Q: The target is the flagellar basal-body rod protein FlgC from Gammaproteobacteria: MSFDSIYRIAGSSMNAQTVRLNTVASNLANTDSAAANPADVYQARKPMFAAVYENNSLTRGVGLGGAHVQVLDVVTSGAEPKRRYEPGNPLADGEGYVYYPDINEIEEMTDMMSATRSFETGVEVLNRVKSMQQSLLRLGEV

The starting design is an 82-residue minibinder: RKLKDRDFDDDRLRRLLKNLEIINEIFAKLKKIADSPDDDDDDSDELRELKKELKGPVEAFNEEFQDLMEDIEEDEDEDEDD

Predicted starting complex, target first:
């Protein structure tokens, strides 16, 4: 396995965390996007991941250890909108209900913090691989 | 040439981490408000303003990350014999 392959694996893992981050940001921006028709309500987005296994001494040496994730898709959650009785709201339907996205803000914030920490780990892997590569270049030049 | 130094620069990685730090600080404030079961209205306005503050750092982060991924992919292509 080459250093370029390790950079690609780290970059792919970091990309997965970026998708998580953007998905959470979109969901949080839309938590108050009410609608009179439940079909028009913003649906929370969820990334889907698969585990990808790499098992060699180089990936273990840089902390990628055995498995990493790839994004398969970003889908809508399929969760039903939350219904609230707000008859004074201009968006209320004929029965006085307004519909909101089914988003758990605390879970979204927790996911965001997990995604940013995982991304930081990816940056550390890139720095480690770069240091190893520079050390090899110095040995070849001396 | 020999094994080459990577083209992505340390300043880009620093900027990425800085934007994440800003994003994490905003989320920590949001989470603290959401975890507090106190009433009430002031929290709703503060949550809305903090959610607005996310847009800039997230956009900056995304732009820097896209540039990073392009650099990683370009270096792969440079290794092909042409």
């Amino acid at each position: 396995m080459s250093f370029d392959s390790i950079y690609r694996i780290a970059g792919s893992s970091m990309n997965a965390q970026t998708v998580r981050l953007n998905t959470v940001a979109s969901n949080l921006a839309n938590t108050d996007s009410a609608a009179a028709n439940p079909a028009d309500v913003y649906q929370a987005r969820k990334p889907m991941f698969a585990a990808v296994y790499e098992n060699n001494s180089l990936t273990r040496g840089v902390g990628l250890g055995g498995a990493h994730v790839q994004v398969l898709d970003v889908v809508t959650s399929g969760a039903e909108p939350k219904r609230r009785y707000e008859p004074g709201n201009p968006l209320a339907d004929g029965e006085g209900y307004v519909y909101y996205p089914d988003i758990n803000e605390i879970e979204e914030m927790t996911d965001m913090m997990s995604a940013t920490r995982s991304f930081e780990t990816g940056v550390e892997v890139l720095n480690r691989v770069k240091s190893m590569q520079q050390s090899l270049l110095r040995l070849g030049e001396v | 040439r020999k094994l080459k130094d990577r083209d992505f620069d340390d300043d880009r990685l620093r900027r990425l981490l800085k934007n994440l730090e800003i994003i994490n600080e905003i989320f920590a404030k949001l989470k603290k408000i959401a975890d507090s079961p106190d009433d009430d209205d002031d929290d709703s306005d503060e949550l809305r303003e903090l959610k607005k503050e996310l847009k800039g750092p997230v956009e900056a982060f995304n732009e820097e990350f896209q540039d990073l991924m392009e650099d990683i992919e370009e270096d792969e292509d440079e290794d092909e014999d042409d």

Where do they meet?

A: Two binder helices lie against a mostly helical surface. Helix 1 covers the target's Met109, Met112, Thr116, Phe119 and Val123, while helix 2 follows the target's Met14, Thr18, Leu21 and Ala25. The binder's N-terminal loop reaches target Tyr7 and Lys130. All structures and binding effects here are computed predictions, not measurements.

Q: What happens with Leu17Ile + Leu30Lys in helix 1, where the leucines touch target Val123 and Met109, respectively?

A: The pair is predicted to bind more weakly, so the start remains the current lead. No reliable placement emerges, leaving no new contacts to interpret. A charge beside the target's methionine may be costly, but either substitution could be responsible.

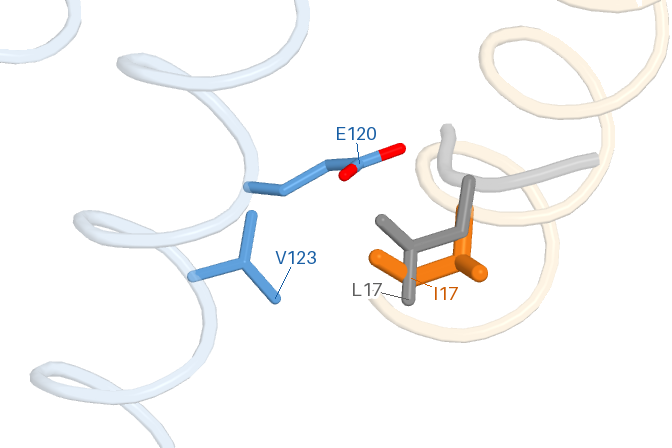
Leu17Ile near target Glu120 and Val123, with the old side chain gray, the new one orange and target residues blue. These views use one predicted model apiece and draw its polar contacts as dashes; the text counts only contacts that most of the models share.

Q: And Phe61His in helix 2? That ring rests against target Thr18, Leu21 and Phe119.

A: This design is predicted to bind more tightly and becomes the current lead. Histidine keeps those neighbors and adds a hydrogen bond to Thr18, so a polar ring probably suits this partly polar patch.

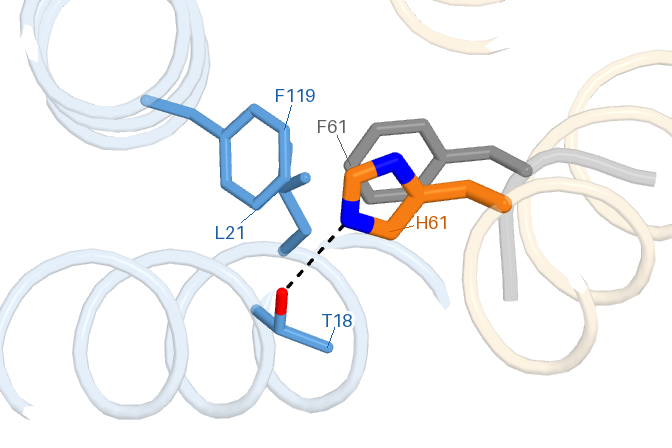
Phe61His among target Thr18, Leu21 and Phe119.

Q: What about Leu16Gln + Leu54Met? Leu16 in helix 1 touches target Phe119, and Leu54 in helix 2 grazes target Leu28.

A: Predicted binding is far weaker, and both are dropped. Gln16 still meets Phe119, and Met54 reaches target Ala25. Burying a polar amide against an aromatic ring may hurt, though this step cannot separate the two effects.

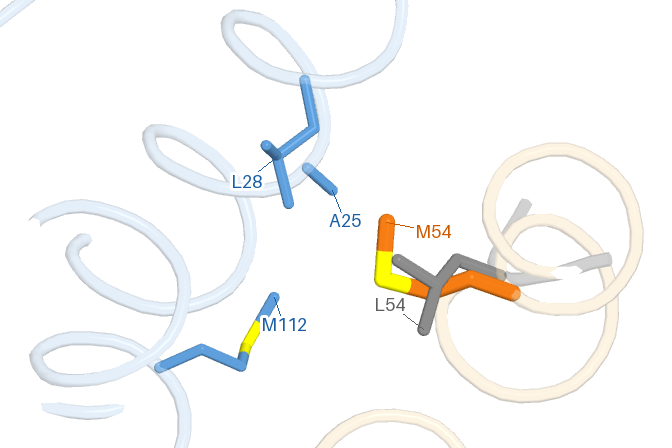
Leu54Met with target Ala25, Leu28 and Met112.

Q: Leu68 in helix 2 only brushes target Met14 and Leu126. How does Leu68Phe fare?

A: It is predicted to bind more weakly than the lead, which stays as it is. The ring settles against Leu126, but binder Leu3 and Leu13 lose contacts, and binder Phe8 loses its backbone hydrogen bond to target Lys130. The bulk may shift the binder.

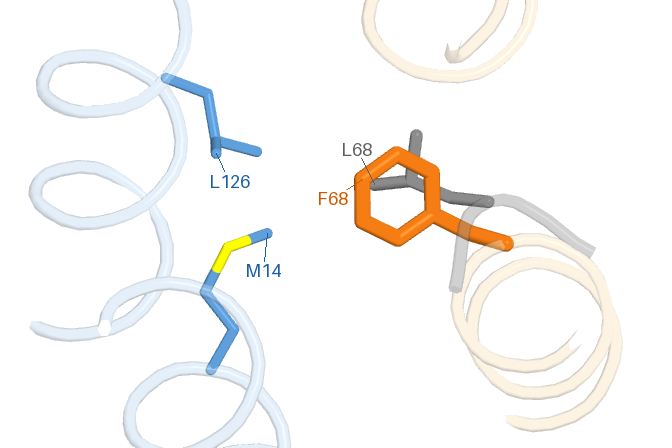
Leu68Phe beside target Met14 and Leu126.

Q: And Asp79Leu, in the binder's tail, where the aspartate has no steady partner?

A: Predicted binding hardly changes, so the lead stays. Leucine touches target Asp4, and binder Glu76 gains a salt bridge to target Arg8, but these peripheral contacts seem to add little.

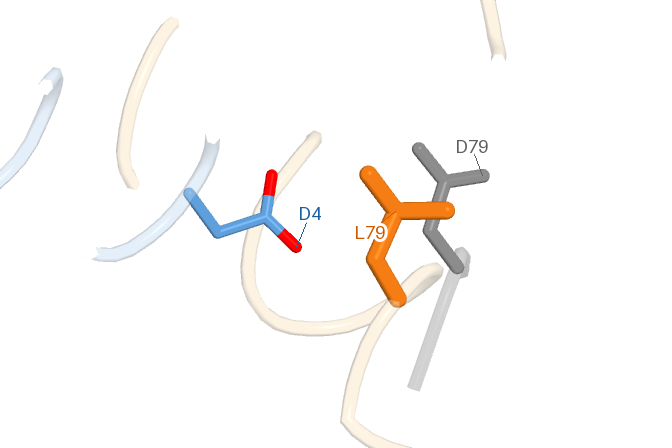
Asp79Leu beside target Asp4.

Q: What of Arg1Ser + Ala34His? Arg1, at the binder's tip, has no lasting contact, while Ala34 in helix 1 touches target Met109.

A: The result is predicted to bind more tightly, and both substitutions join the lead. Ser1 stays free, while His34 keeps Met109 and hydrogen-bonds to target Glu105, although binder Arg6 loses its contacts. The new bond is a plausible cause, but neither substitution is tested alone.

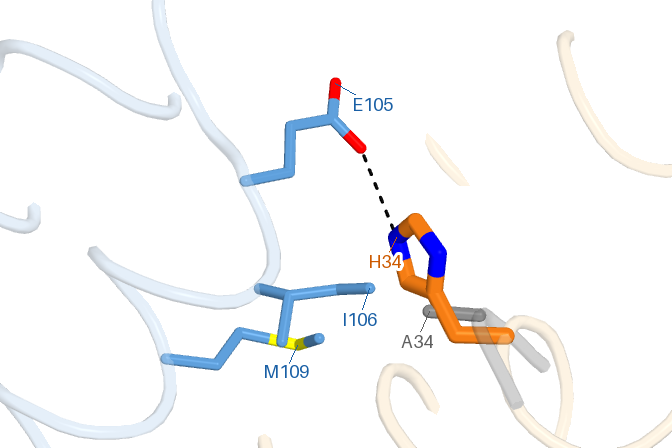
Ala34His with target Glu105, Ile106 and Met109.

Q: Val58 in helix 2 sits against target Ala25. What does Val58Phe do?

A: It weakens predicted binding and is discarded. The ring adds contact with target Leu21, but binder Asn24 loses its hydrogen bond to target Thr116, and binder Ile72 leaves target Leu126. A large side chain may wedge the surfaces apart.

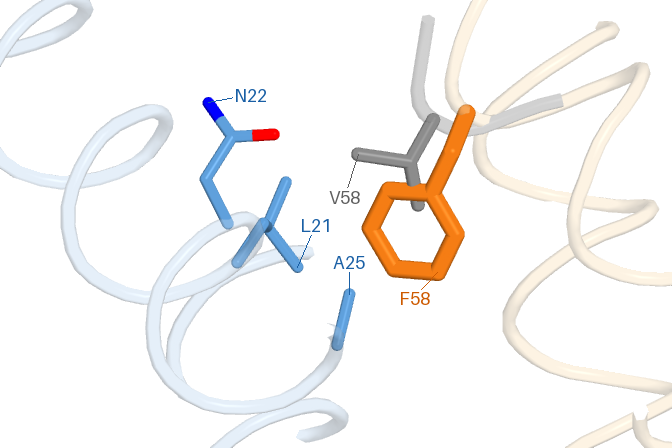
Val58Phe near target Leu21, Asn22 and Ala25.

Q: And Arg6Glu, given that this loop arginine has no steady contact in the current lead?

A: That variant is predicted to bind more weakly, so arginine stays. Glu6 finds no partner either, and contacts shift elsewhere, with binder His61 losing target Thr18. Repulsion from target Asp4 is conceivable, but no direct contact explains the result.

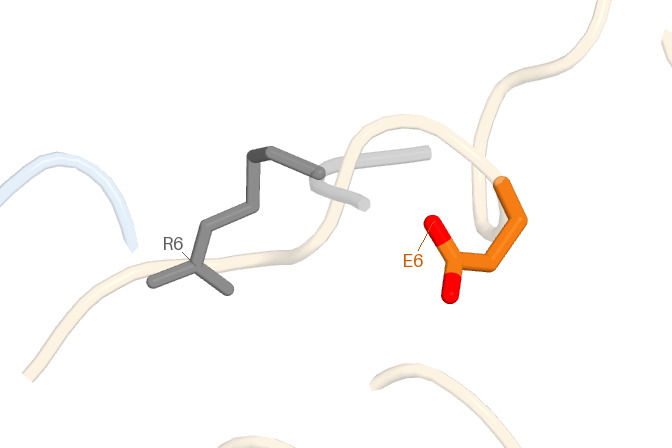
Arg6Glu, with the old binder laid onto the new pose and no target residue close enough to draw.

Q: Leu3, in the same loop, also lacks a steady partner now. What about Leu3Phe?

A: It is predicted to bind about as well, so leucine stays. The new ring and binder Asp5 both reach target Leu137, perhaps too loosely to matter.

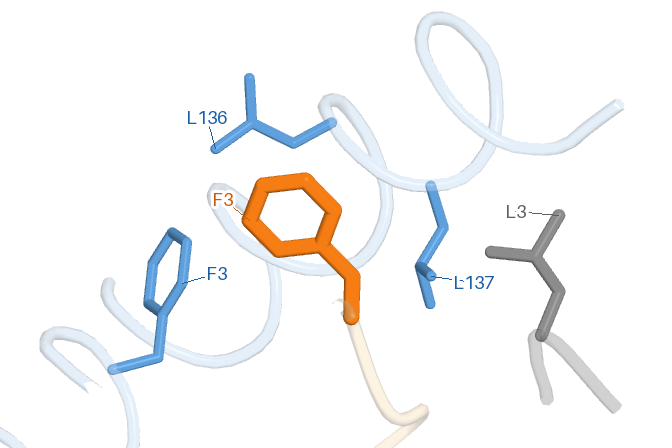
Leu3Phe near target Phe3, Leu136 and Leu137, with the old binder laid onto the new pose.

Q: Asn24 in helix 1 hydrogen-bonds to target Thr116. What comes of Asn24Gln?

A: Predicted binding is essentially level, and asparagine remains. The longer amide keeps that bond, adds one to target Glu120 and touches target Met113. The cost of ordering a more flexible side chain may offset those gains.

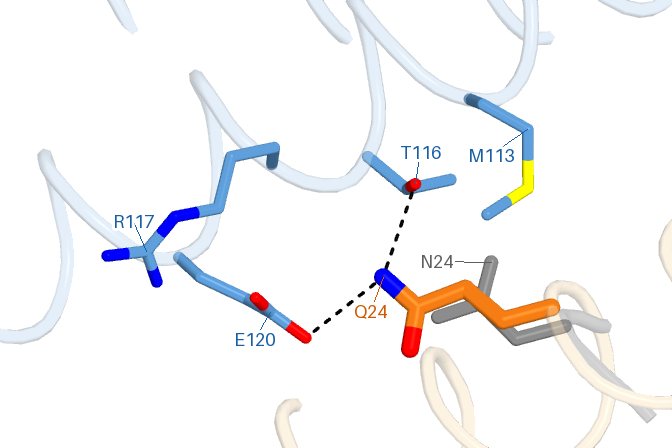
Asn24Gln with target Met113, Thr116, Arg117 and Glu120.

Q: And Glu80Met, at a tail position with no stable target contact?

A: This is predicted to bind much like the lead and is not kept. Methionine finds no partner either, which probably explains it, even though the binder's N-terminal loop gains contacts.

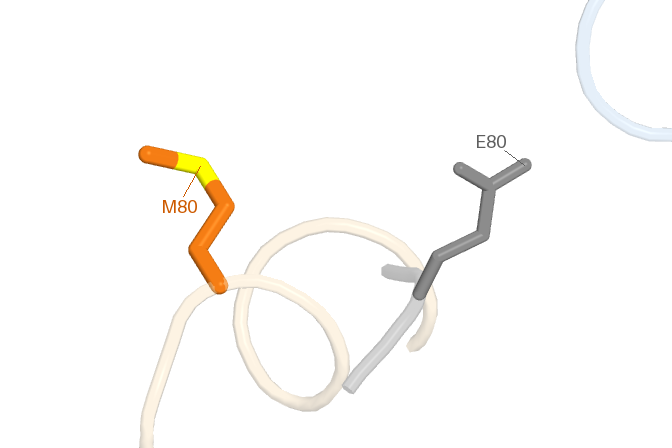
Glu80Met, with the old binder laid onto the new pose and no target residue within drawing range.

Q: Glu76 in helix 2 currently lies against the like-charged target Asp4. How about Glu76His?

A: Predicted affinity stays about the same, and the lead is unchanged. Histidine touches and hydrogen-bonds to target Arg8. Glutamate can also pair with that arginine, so this may be an even trade.

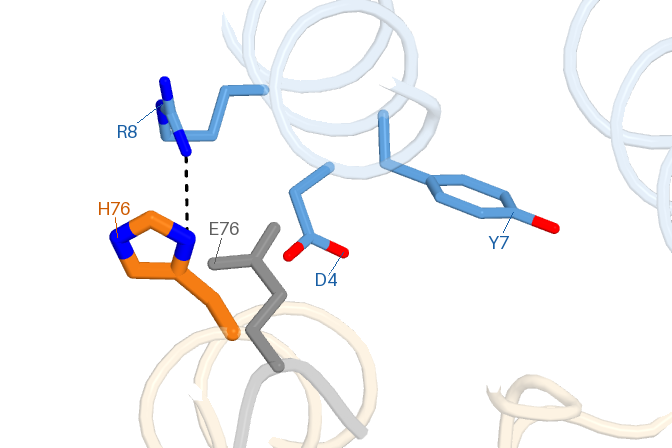
Glu76His near target Asp4, Tyr7 and Arg8.

Q: What about Arg6Pro + Phe65Tyr? Binder Arg6 is unengaged, while Phe65 in helix 2 nestles among target Met14, Asn15, Thr18 and Phe119.

A: The pair is predicted to bind far more weakly and is rejected. Tyr65 keeps those neighbors and hydrogen-bonds to the target backbone at Gly11 and Asn15, while Pro6 skims target Gln134. Burying the hydroxyl or stiffening the loop could be costly, but the contacts do not settle which.

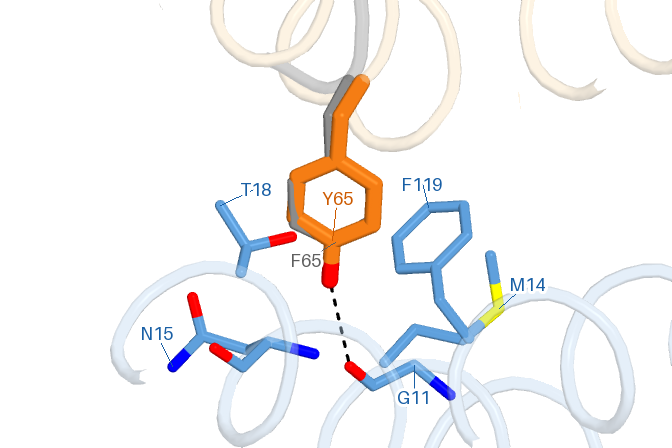
Phe65Tyr among target Gly11, Met14, Asn15, Thr18 and Phe119.

Q: Phe27 in helix 1 contacts target Val24, Leu28, Met109 and Met112. What does Phe27Leu give?

A: It gives a new lead, predicted to bind more tightly. Leucine lies against target Met109, Met112 and Met113. Binder Leu54 now reaches Met112 too, and binder Arg6 regains target Asp4 and Tyr7. The smaller hydrophobic side chain probably lets both helices settle around the methionines.

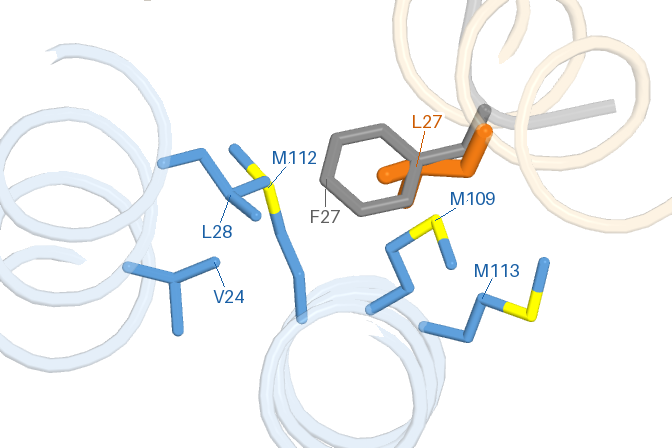
Phe27Leu with target Val24, Leu28, Met109, Met112 and Met113.

Q: And Leu17Tyr + Leu27Gly in helix 1? Leu17 touches target Glu120 and Val123, and Leu27 those methionines.

A: Weaker binding is predicted, so both leucines stay. Tyr17 keeps the same partners, whereas Gly27 hardly reaches target Met112. Glycine likely leaves a cavity and loosens the helix, though tyrosine may contribute to the loss.

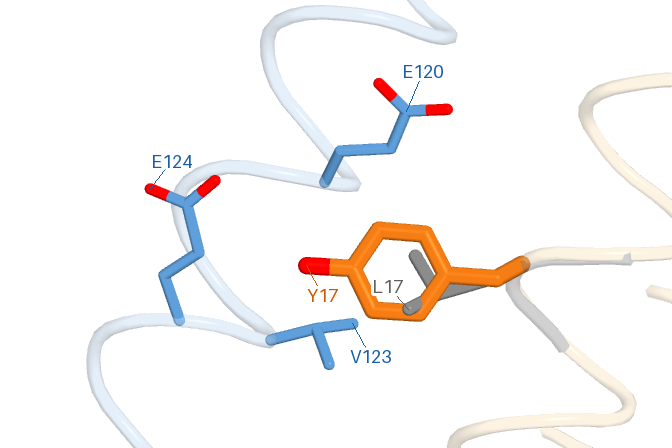
Leu17Tyr near target Glu120, Val123 and Glu124.

Q: What about Arg6Pro + His61Phe? Binder Arg6 now forms a salt bridge with target Asp4 and touches Tyr7, while binder His61 hydrogen-bonds to target Thr18.

A: This variant is predicted to bind more weakly and is set aside. Phe61 keeps the packing without the hydrogen bond. Pro6 only grazes target Lys130, and neighboring loop residues lose contacts. That fits the earlier preference for histidine, although proline may share the blame.

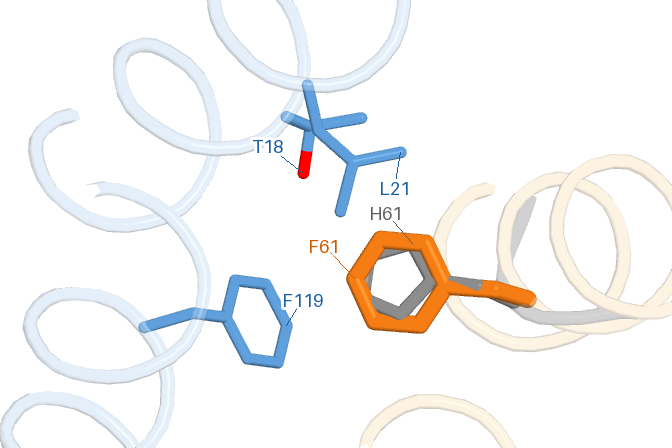
His61Phe among target Thr18, Leu21 and Phe119.

Q: Which design is best overall?

A: The one carrying Arg1Ser + Phe27Leu + Ala34His + Phe61His. It is predicted to bind far more tightly than the start, with a confidently modelled interface.

Its sequence is: SKLKDRDFDDDRLRRLLKNLEIINEILAKLKKIHDSPDDDDDDSDELRELKKELKGPVEAHNEEFQDLMEDIEEDEDEDEDD

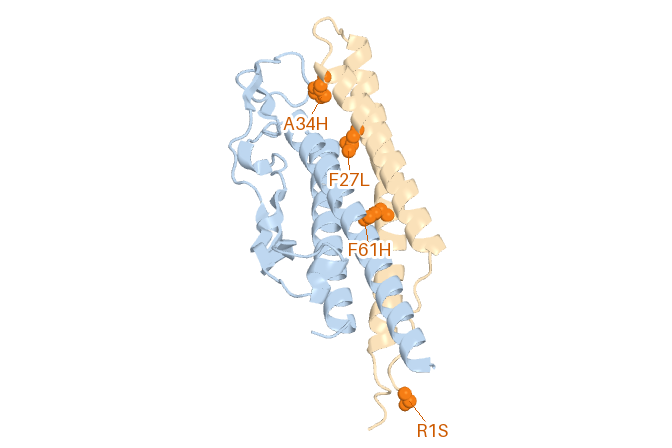
The final complex, with the target pale blue, the binder pale orange and side chains that differ from the start as orange spheres.

Q: So what does this target want from a binder?

A: The predictions favor a snug hydrophobic face with well-placed polar partners. On helix 1, leucines at 13, 16, 17 and 20 cover the target around Phe119 and Val123, while Leu27 and Leu30 meet its methionines. At 27, leucine does better than phenylalanine. On helix 2, the predictions favor compact Val58 and a hydrogen-bonding histidine at 61, with Phe65 packing nearby.

Binder Asn24 hydrogen-bonds to target Thr116, and binder His34 and Lys51 pair with target Glu105, though His34 is only ever tried alongside Ser1.

The predictions disfavor phenylalanine's bulk at binder positions 58 and 68, and glutamate at 6. Paired steps also caution, less certainly, against polar residues at 16 and 30, glycine at 27, proline at 6 and tyrosine at 65. Extra contacts near the binder's ends bring little predicted gain.